Interviewer: The target is ribosomal silencing factor RsfS from Dethiosulfovibrio: MEYSKQADSVAKAVSDKRGNDVTIMDVREGSTIAEEFVVVTANSDVHMKTLCEAASDALEDLGVSHTVEGQTSSMWRLIDAGYLLVHVFSSRGREFYDLERIWGDHPHIKLENKD

The starting minibinder is: EDPAEYYLGRAFRAVRESEDPEEVVEAAREALENLEGHPGFRLIALSAVLSALEKIGEEEKAEELKELGREQIEFVEERMSPRIVRRFKEALNR

Computed backbone of the complex, before any changes:
């Protein structure tokens, strides 16, 4: 299954900035307000900021409007790009909120972590 | 602590751990009431709870939660993009 150019571009951008466990999820069939998620794990608050900036820059390059929630959170920051929601978690946040458990019956692609 | 994290945590804990649909709906109601400055997180919390209730066949509680969501439409329209608002409304009427 192919994912949108927006999702692919964001996933690549956060992976290039060493985001961990980068996952693109197709959530069209769930009770959700989006068609796709990109989920990534950061290893620090500074890294969360870097990943959010990378995702935002990728969306800006595509001309896609977006907003950010949780900019000061150490657990979960959200970028709302319309059809696509980008979730930047700490390791603790990723495990606790566990979006893949809630929507895990849907197609997804997990990118390899970069070193 | 961040108040948004508190209410998100309660909603998702209820989704994960509660065996009582009333507790799940109440956690969602509290999130809707206390995440007014975080419209995206509110909608995600509502969507997660709705998905959980529908998965276990709690149709009456799912409909109750959809009614709560409908009460928030005007507020959400002022803060979210029109496309997200449209998708939200569609989910509430499914």
């Amino acid at each position: 299954m192919e994912y949108s150019k927006q999702a692919d571009s964001v996933a690549k951008a956060v992976s290039d900035k060493r985001g961990n466990d980068v996952t693109i999820m197709d959530v069209r069939e769930g009770s959700t307000i989006a068609e796709e998620f990109v989920v990534v794990t950061a290893n620090s608050d500074v890294h969360m900021k870097t990943l959010c900036e990378a995702a935002s820059d990728a969306l800006e390059d595509l001309g896609v409007s977006h907003t950010v929630e949780g900019q000061t959170s150490s657990m979960w920051r959200l970028i709302d790009a319309g059809y696509l929601l980008v979730h930047v978690f700490s390791s603790r946040g990723r495990e606790f909120y566990d979006l893949e458990r809630i929507w895990g019956d849907h197609p997804h692609i997990k990118l390899e972590n970069k070193d | 602590e961040d108040p948004a994290e508190y209410y998100l945590g309660r909603a998702f804990r209820a989704v994960r751990e509660s065996e009582d649909p009333e507790e799940v709906v109440e956690a969602a109601r509290e999130a809707l009431e206390n995440l007014e400055g975080h419209p995206g997180f509110r909608l995600i919390a509502l969507s997660a709870v709705l998905s959980a209730l529908e998965k276990i066949g709690e149709e009456e509680k799912a409909e109750e939660l959809k009614e709560l969501g409908r009460e928030q439409i005007e507020f959400v329209e002022e803060r979210m993009s029109p496309r997200i608002v449209r998708r939200f409304k569609e989910a509430l009427n499914r």

Designer: Every structure and binding outcome here comes from computation rather than measurement.

Interviewer: Is R16F+G40S+S47D predicted to retain less affinity than the starting binder?

Designer: No, it holds more and becomes the reference. In binder helix 1, Phe16 removes a positive charge beside target Arg101 and lies against target Tyr97 and Ile102. In helix 3, Ser40 adds hydrogen bonds to target Glu69 and Asp80, while Asp47 bonds to target Ser31 and Thr32 and reaches Trp103. Any of these could contribute.

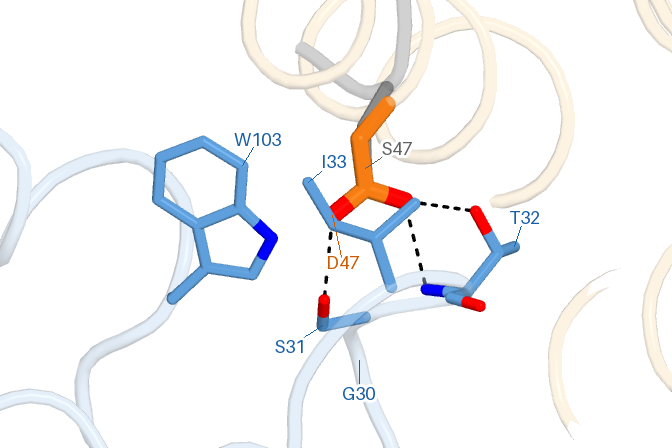
S47D near target Ser31, Thr32 and Trp103, with the old side chain gray, the new one orange and target residues blue. These views use one predicted model apiece and draw its polar contacts as dashes; only those that persist from model to model count as bonds in the text.

Interviewer: Should S40G+D47S+I56A bind better or worse?

Designer: Neither; the prediction is about the same. Gly40 keeps only its backbone bond to target Glu69, Ser47 only a bond to target Thr32, and Ala56 still meets target Leu111. The thinner contacts don't explain the tie.

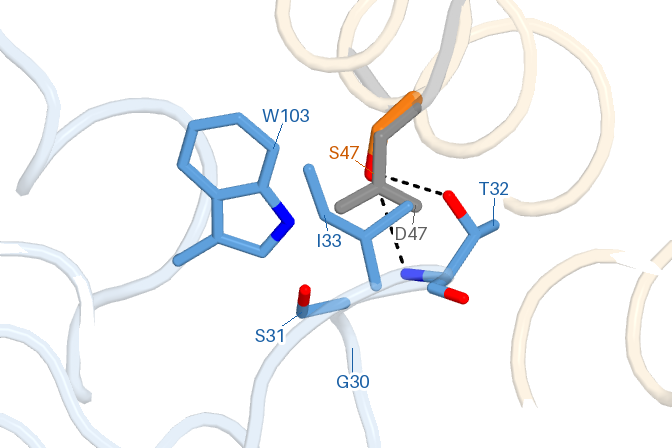
D47S beside target Ser31, Thr32 and Ile33.

Interviewer: True or false: F12H+M80R+R87N would outperform the reference.

Designer: False, they are predicted to tie. His12 leaves most of the target's hydrophobic patch, keeping Tyr97, and Asn87 gives up bonds to the target backbone. The pose shifts, and Arg80 forms a salt bridge with target Asp80, perhaps compensating.

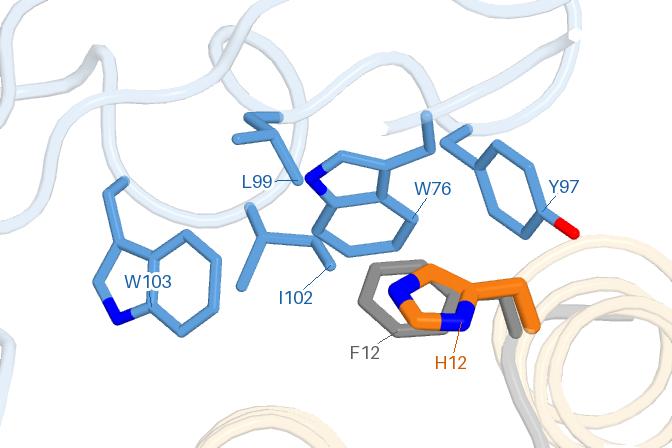
F12H with target Trp76, Tyr97, Leu99 and Ile102.

Interviewer: If we make E5F+R83L+A91Y, do we lose affinity?

Designer: No, predicted affinity is kept. Phe5 trades a hydrogen bond to target Ser73 for contact with Gly70 and Ser73. In helix 5, Leu83 loses the salt bridge to target Glu35, and Tyr91 meets target Thr32 just as alanine does. That salt bridge appears dispensable.

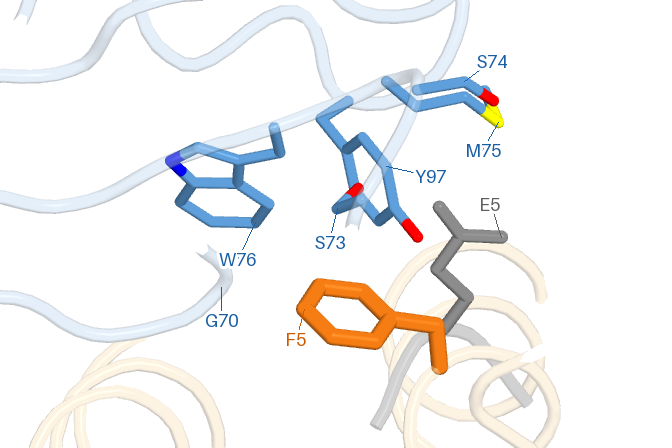
E5F near target Gly70, Ser73 and Met75.

Interviewer: Does F16L+F41P+L43M retain less affinity?

Designer: Yes, far less in the prediction. Leu16 keeps only target Ile102, while Met43 still meets target Ile33. Pro41 loses contact with target Glu69, Trp76 and Leu78, and proline has no amide hydrogen to donate to Glu69. Losing the aromatic rings and that bond probably hurts.

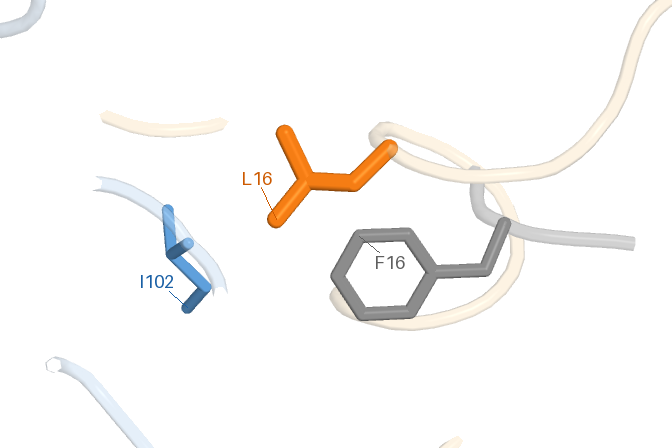
F16L near target Ile102, with the old binder laid onto the new pose.

Interviewer: Suppose I'm considering ordering P21L+R79E. Better or worse?

Designer: Expected binding is about the same. Position 21, in helix 2, only grazes target Leu111 with either side chain, and position 79, in helix 4, has no consistent partner.

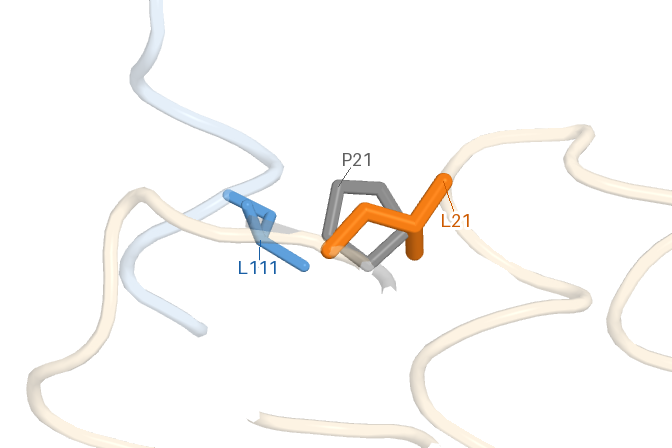
P21L near target Leu111.

Interviewer: True or false: G9A+D47S would beat the reference.

Designer: False, the models give a tie. Ala9 makes closer contact with target Phe96 and Tyr97, while Ser47 is left with a bond to the backbone of target Ser31. One may offset the other.

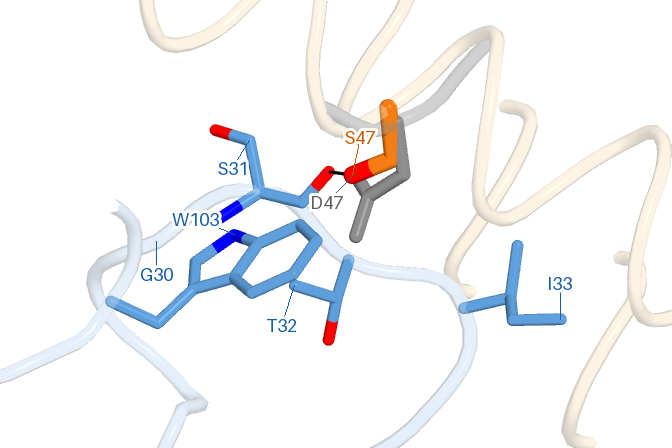
D47S beside target Ser31, Thr32 and Trp103.

Interviewer: Do we lose affinity with F16R+S40Y+D47T?

Designer: Yes, predicted affinity falls. Arg16 leaves target Tyr97 and Ile102 and places a positive charge beside target Arg101. Thr47 touches target Ser31 and Thr32 without hydrogen bonding. Tyr40 still bonds to target Asp80, but its side chain no longer bonds to Glu69. The blame can't be divided.

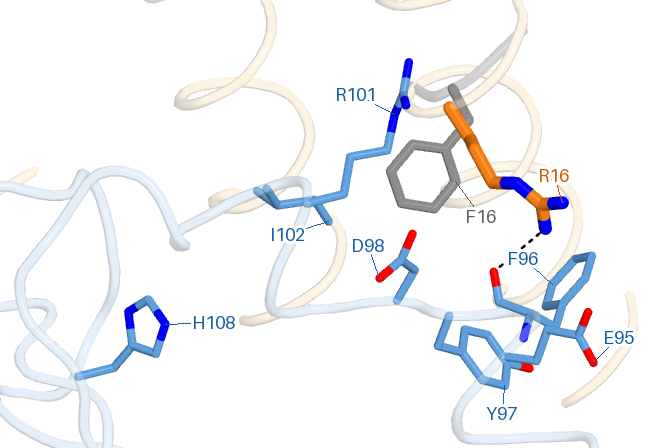
F16R with target Phe96, Tyr97 and Arg101.

Interviewer: Does S40D+F41H+I56V hold less affinity than the reference?

Designer: Yes, much less is predicted. Asp40 puts a negative charge beside target Glu69 and Asp80, where serine's hydroxyl can donate hydrogen bonds, so repulsion is a likely cause. His41 keeps phenylalanine's partners and adds a bond to Glu69, but is more polar against target Trp76 and Leu78. Val56 keeps isoleucine's contacts.

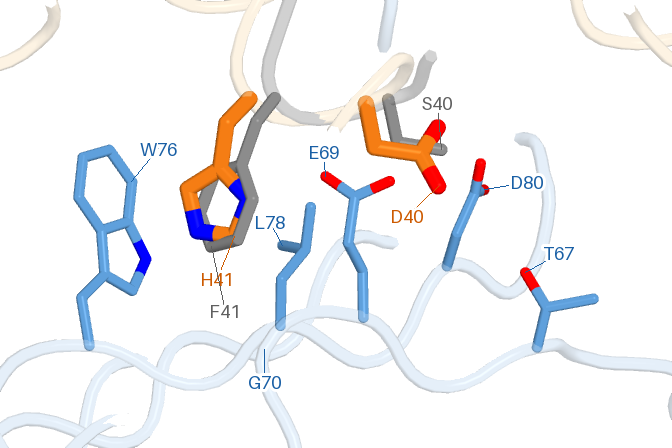
S40D and F41H near target Glu69, Trp76, Leu78 and Asp80.

Interviewer: Would S51A+I84T bind better or worse?

Designer: Better; predicted binding improves, and both substitutions enter the reference. Ala51, like serine, only brushes target Gly30, Ile102 and Trp103. The smaller Thr84, in helix 5, meets target Ile33 instead of Gly82 and Tyr83. Alanine may favor the helix, but the contacts don't clearly explain the gain.

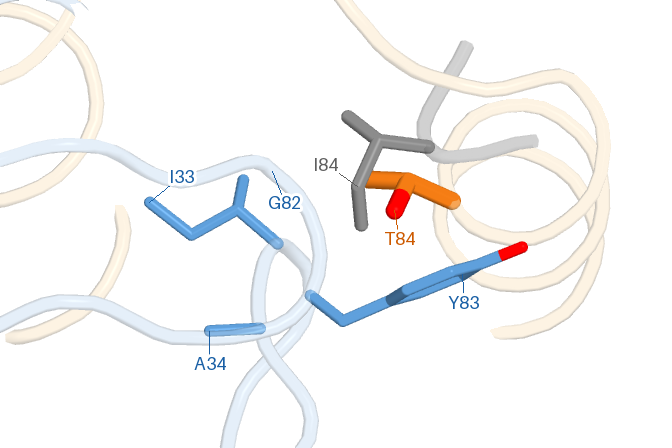
I84T among target Ile33, Gly82 and Tyr83.

Interviewer: True or false: E5W+A48F would outperform this reference.

Designer: False, they come out level in the prediction. Trp5 moves from target Met75 to Gly70, Thr72 and Ser73, and Phe48 extends beyond target Trp103 to Leu99 and Ile102. However, binder Phe12, Val15 and Phe16 all lose Ile102, so the added bulk may simply displace existing packing.

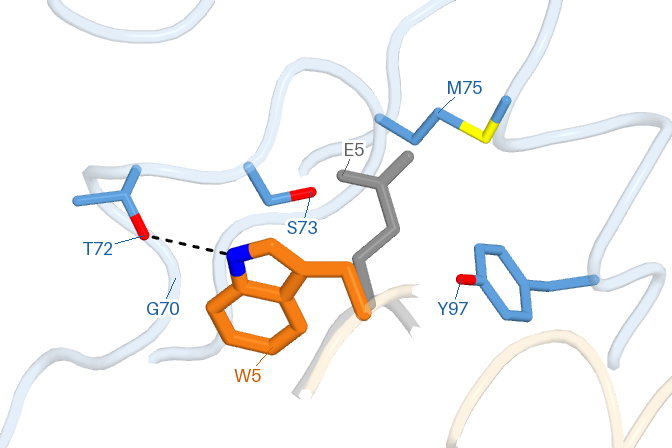
E5W near target Gly70, Thr72 and Ser73.

Interviewer: If we make S40G+D47S, do we lose affinity?

Designer: Yes, modelled affinity falls. Gly40 lacks serine's side-chain bonds to target Glu69 and Asp80, and Ser47 keeps target Thr32 but loses Ser31 and Trp103. This suggests those polar contacts matter together. The earlier tie with this pair included I56A and used a different reference.

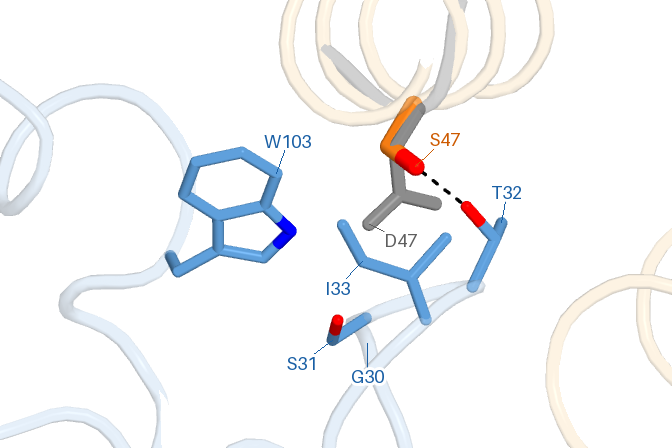
D47S with target Ser31, Thr32 and Trp103.

Interviewer: Does F16K+F41S+E74D retain less affinity?

Designer: Yes, it is expected to retain less. Lys16 trades broad contact around target Tyr97 and Ile102 for a bond to the target's Phe96 backbone. Ser41 bonds to target Glu69 but leaves Trp76 and Leu78. Position 74 stays off the interface, so lost aromatic packing is the likely cost.

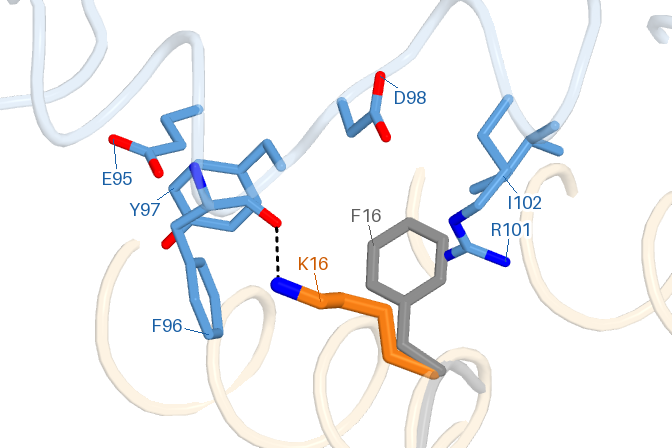
F16K near target Phe96, Tyr97 and Ile102.

Interviewer: Should I expect better or worse binding from S40T+A48K+R87Y?

Designer: Far worse, by the prediction. Tyr87 loses arginine's bonds to the backbone of target Arg28 and Ser31, and Lys48 brings a charge against the hydrophobic target residues Ile102 and Trp103. Thr40 keeps serine's bonds. Since an earlier design ties without Arg87, the lysine is a plausible suspect, though it isn't isolated.

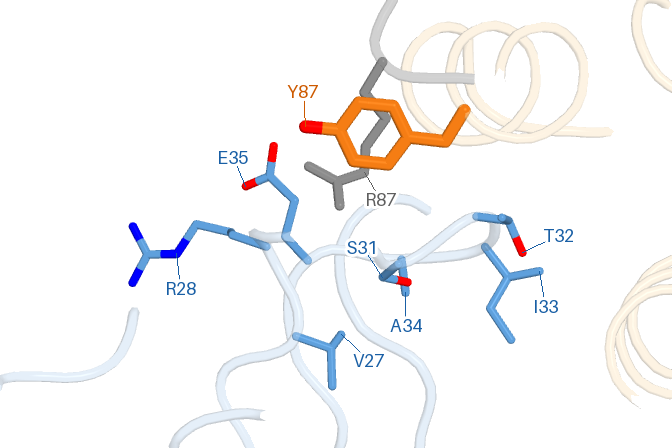
R87Y beside target Arg28, Ser31 and Thr32.

Interviewer: True or false: F16R+F41R would beat the reference.

Designer: False, it is predicted to underperform by a wide margin. Arg16 again sits near the like charge of target Arg101. Arg41 keeps phenylalanine's partners and gains a salt bridge with target Glu69, yet lays a charged side chain over Trp76 and Leu78. The salt bridge apparently cannot make up for replacing both rings.

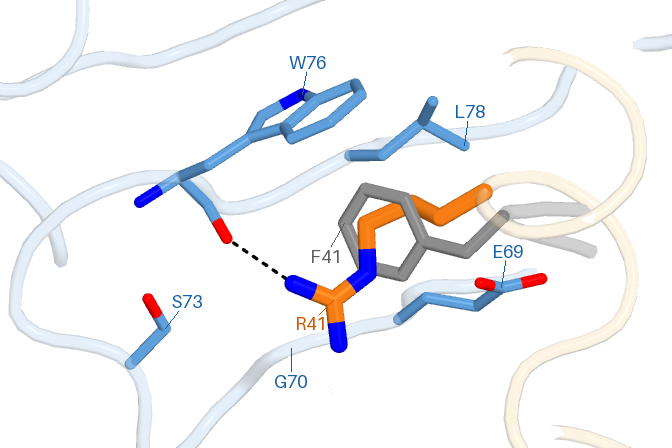
F41R with target Glu69, Trp76 and Leu78.

Interviewer: Does E5R+F16D+S40D cost us affinity?

Designer: Yes, predicted affinity falls sharply. The binder has no reliable placement, so its new contacts can't be read. Judging from the reference, Asp16 removes the ring from target Tyr97 and Ile102, and Asp40 would face the acidic target residues Glu69 and Asp80. The effect of Arg5, formerly by target Met75, is unknown.

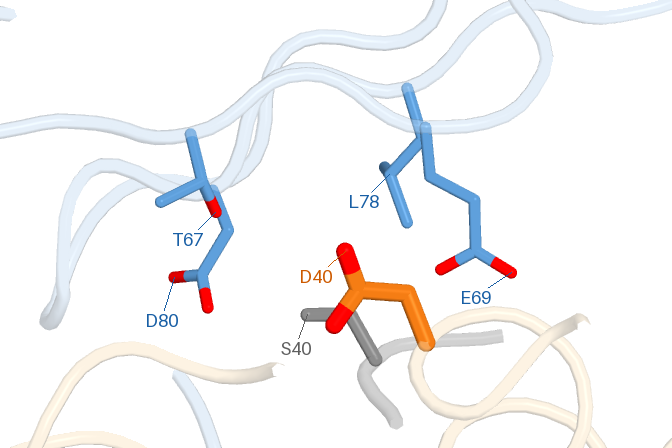
S40D with target Thr67, Glu69, Leu78 and Asp80.

Interviewer: Does H38Y+I56A+R79K retain less affinity?

Designer: No, it is predicted to hold more and becomes the reference. Tyr38, in the loop before helix 3, rests against target Glu69, which histidine only skims. Ala56 meets target Leu111, whereas isoleucine has no stable contact in the preceding reference. Lys79 stays off the interface. Binder Glu19, Pro21 and Lys55 also gain contacts around target Pro107 to Leu111, suggesting a closer fit there.

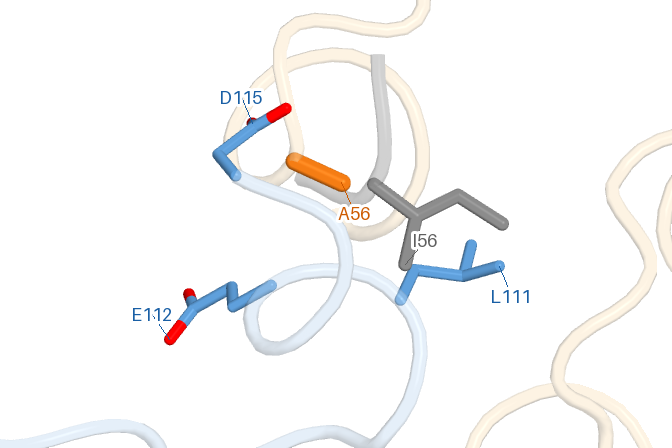
I56A near target Leu111, Glu112 and Asp115.

Interviewer: Would L8F+R83N bind better or worse?

Designer: Worse; predicted binding drops. Phe8 keeps leucine's contacts with target Trp76 and Tyr97, and Asn83 still meets target Tyr83. Binder Pro39 loses target Glu69 and binder Lys55 loses target Pro107, but the cause isn't clear from the contacts.

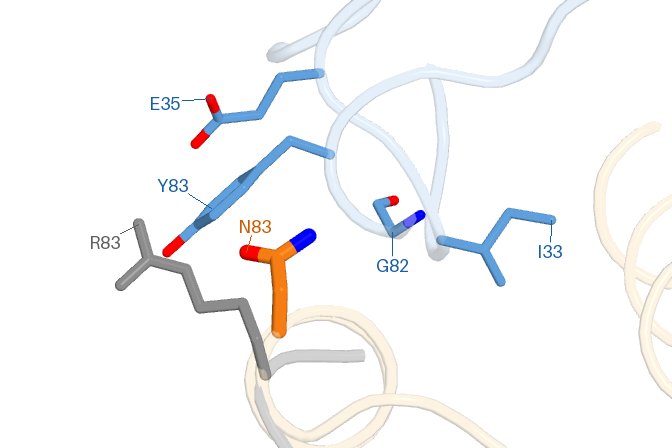
R83N near target Glu35, Gly82 and Tyr83.

Interviewer: Which design is best overall?

Designer: The one carrying R16F+H38Y+G40S+S47D+S51A+I56A+R79K+I84T, predicted to bind far better than the start, with a confidently modelled interface: EDPAEYYLGRAFRAVFESEDPEEVVEAAREALENLEGYPSFRLIALDAVLAALEKAGEEEKAEELKELGREQIEFVEEKMSPRTVRRFKEALNR

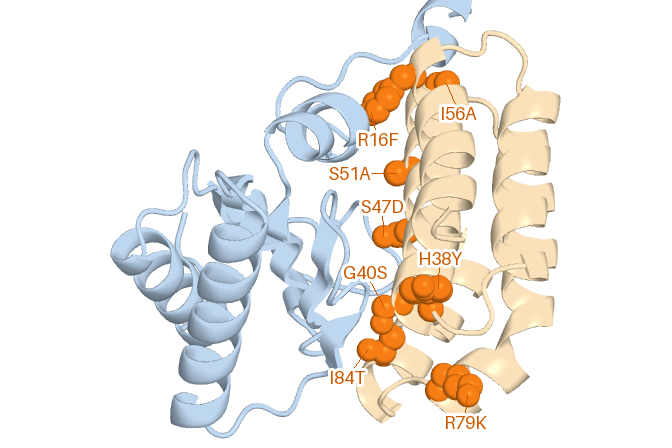
The final complex, with the target pale blue, the binder pale orange and side chains that differ from the start as orange spheres.

Interviewer: What does this target want from a binder?

Designer: The predictions favor phenylalanine at binder position 41, over target Trp76 and Leu78, and at 16, against target Tyr97 and Ile102. Every design replacing either one fares worse, though always alongside other substitutions. Binder Leu8, Phe12 and Ile44 complete this hydrophobic surface.

Around it, they favor a small hydrogen-bond donor, Ser40, facing target Glu69 and Asp80, and Asp47 accepting bonds from target Ser31 and Thr32. Binder Arg87 bonds to the target backbone nearby. Tyr38, Ala51, Ala56 and Thr84 arrive in improved designs, without individual credit.

They argue against an acid at 40, charges at 16 or 48, and proline or polar side chains at 41. Designs adding aromatic bulk at 5, 8, 48 or 91 bring no predicted gain.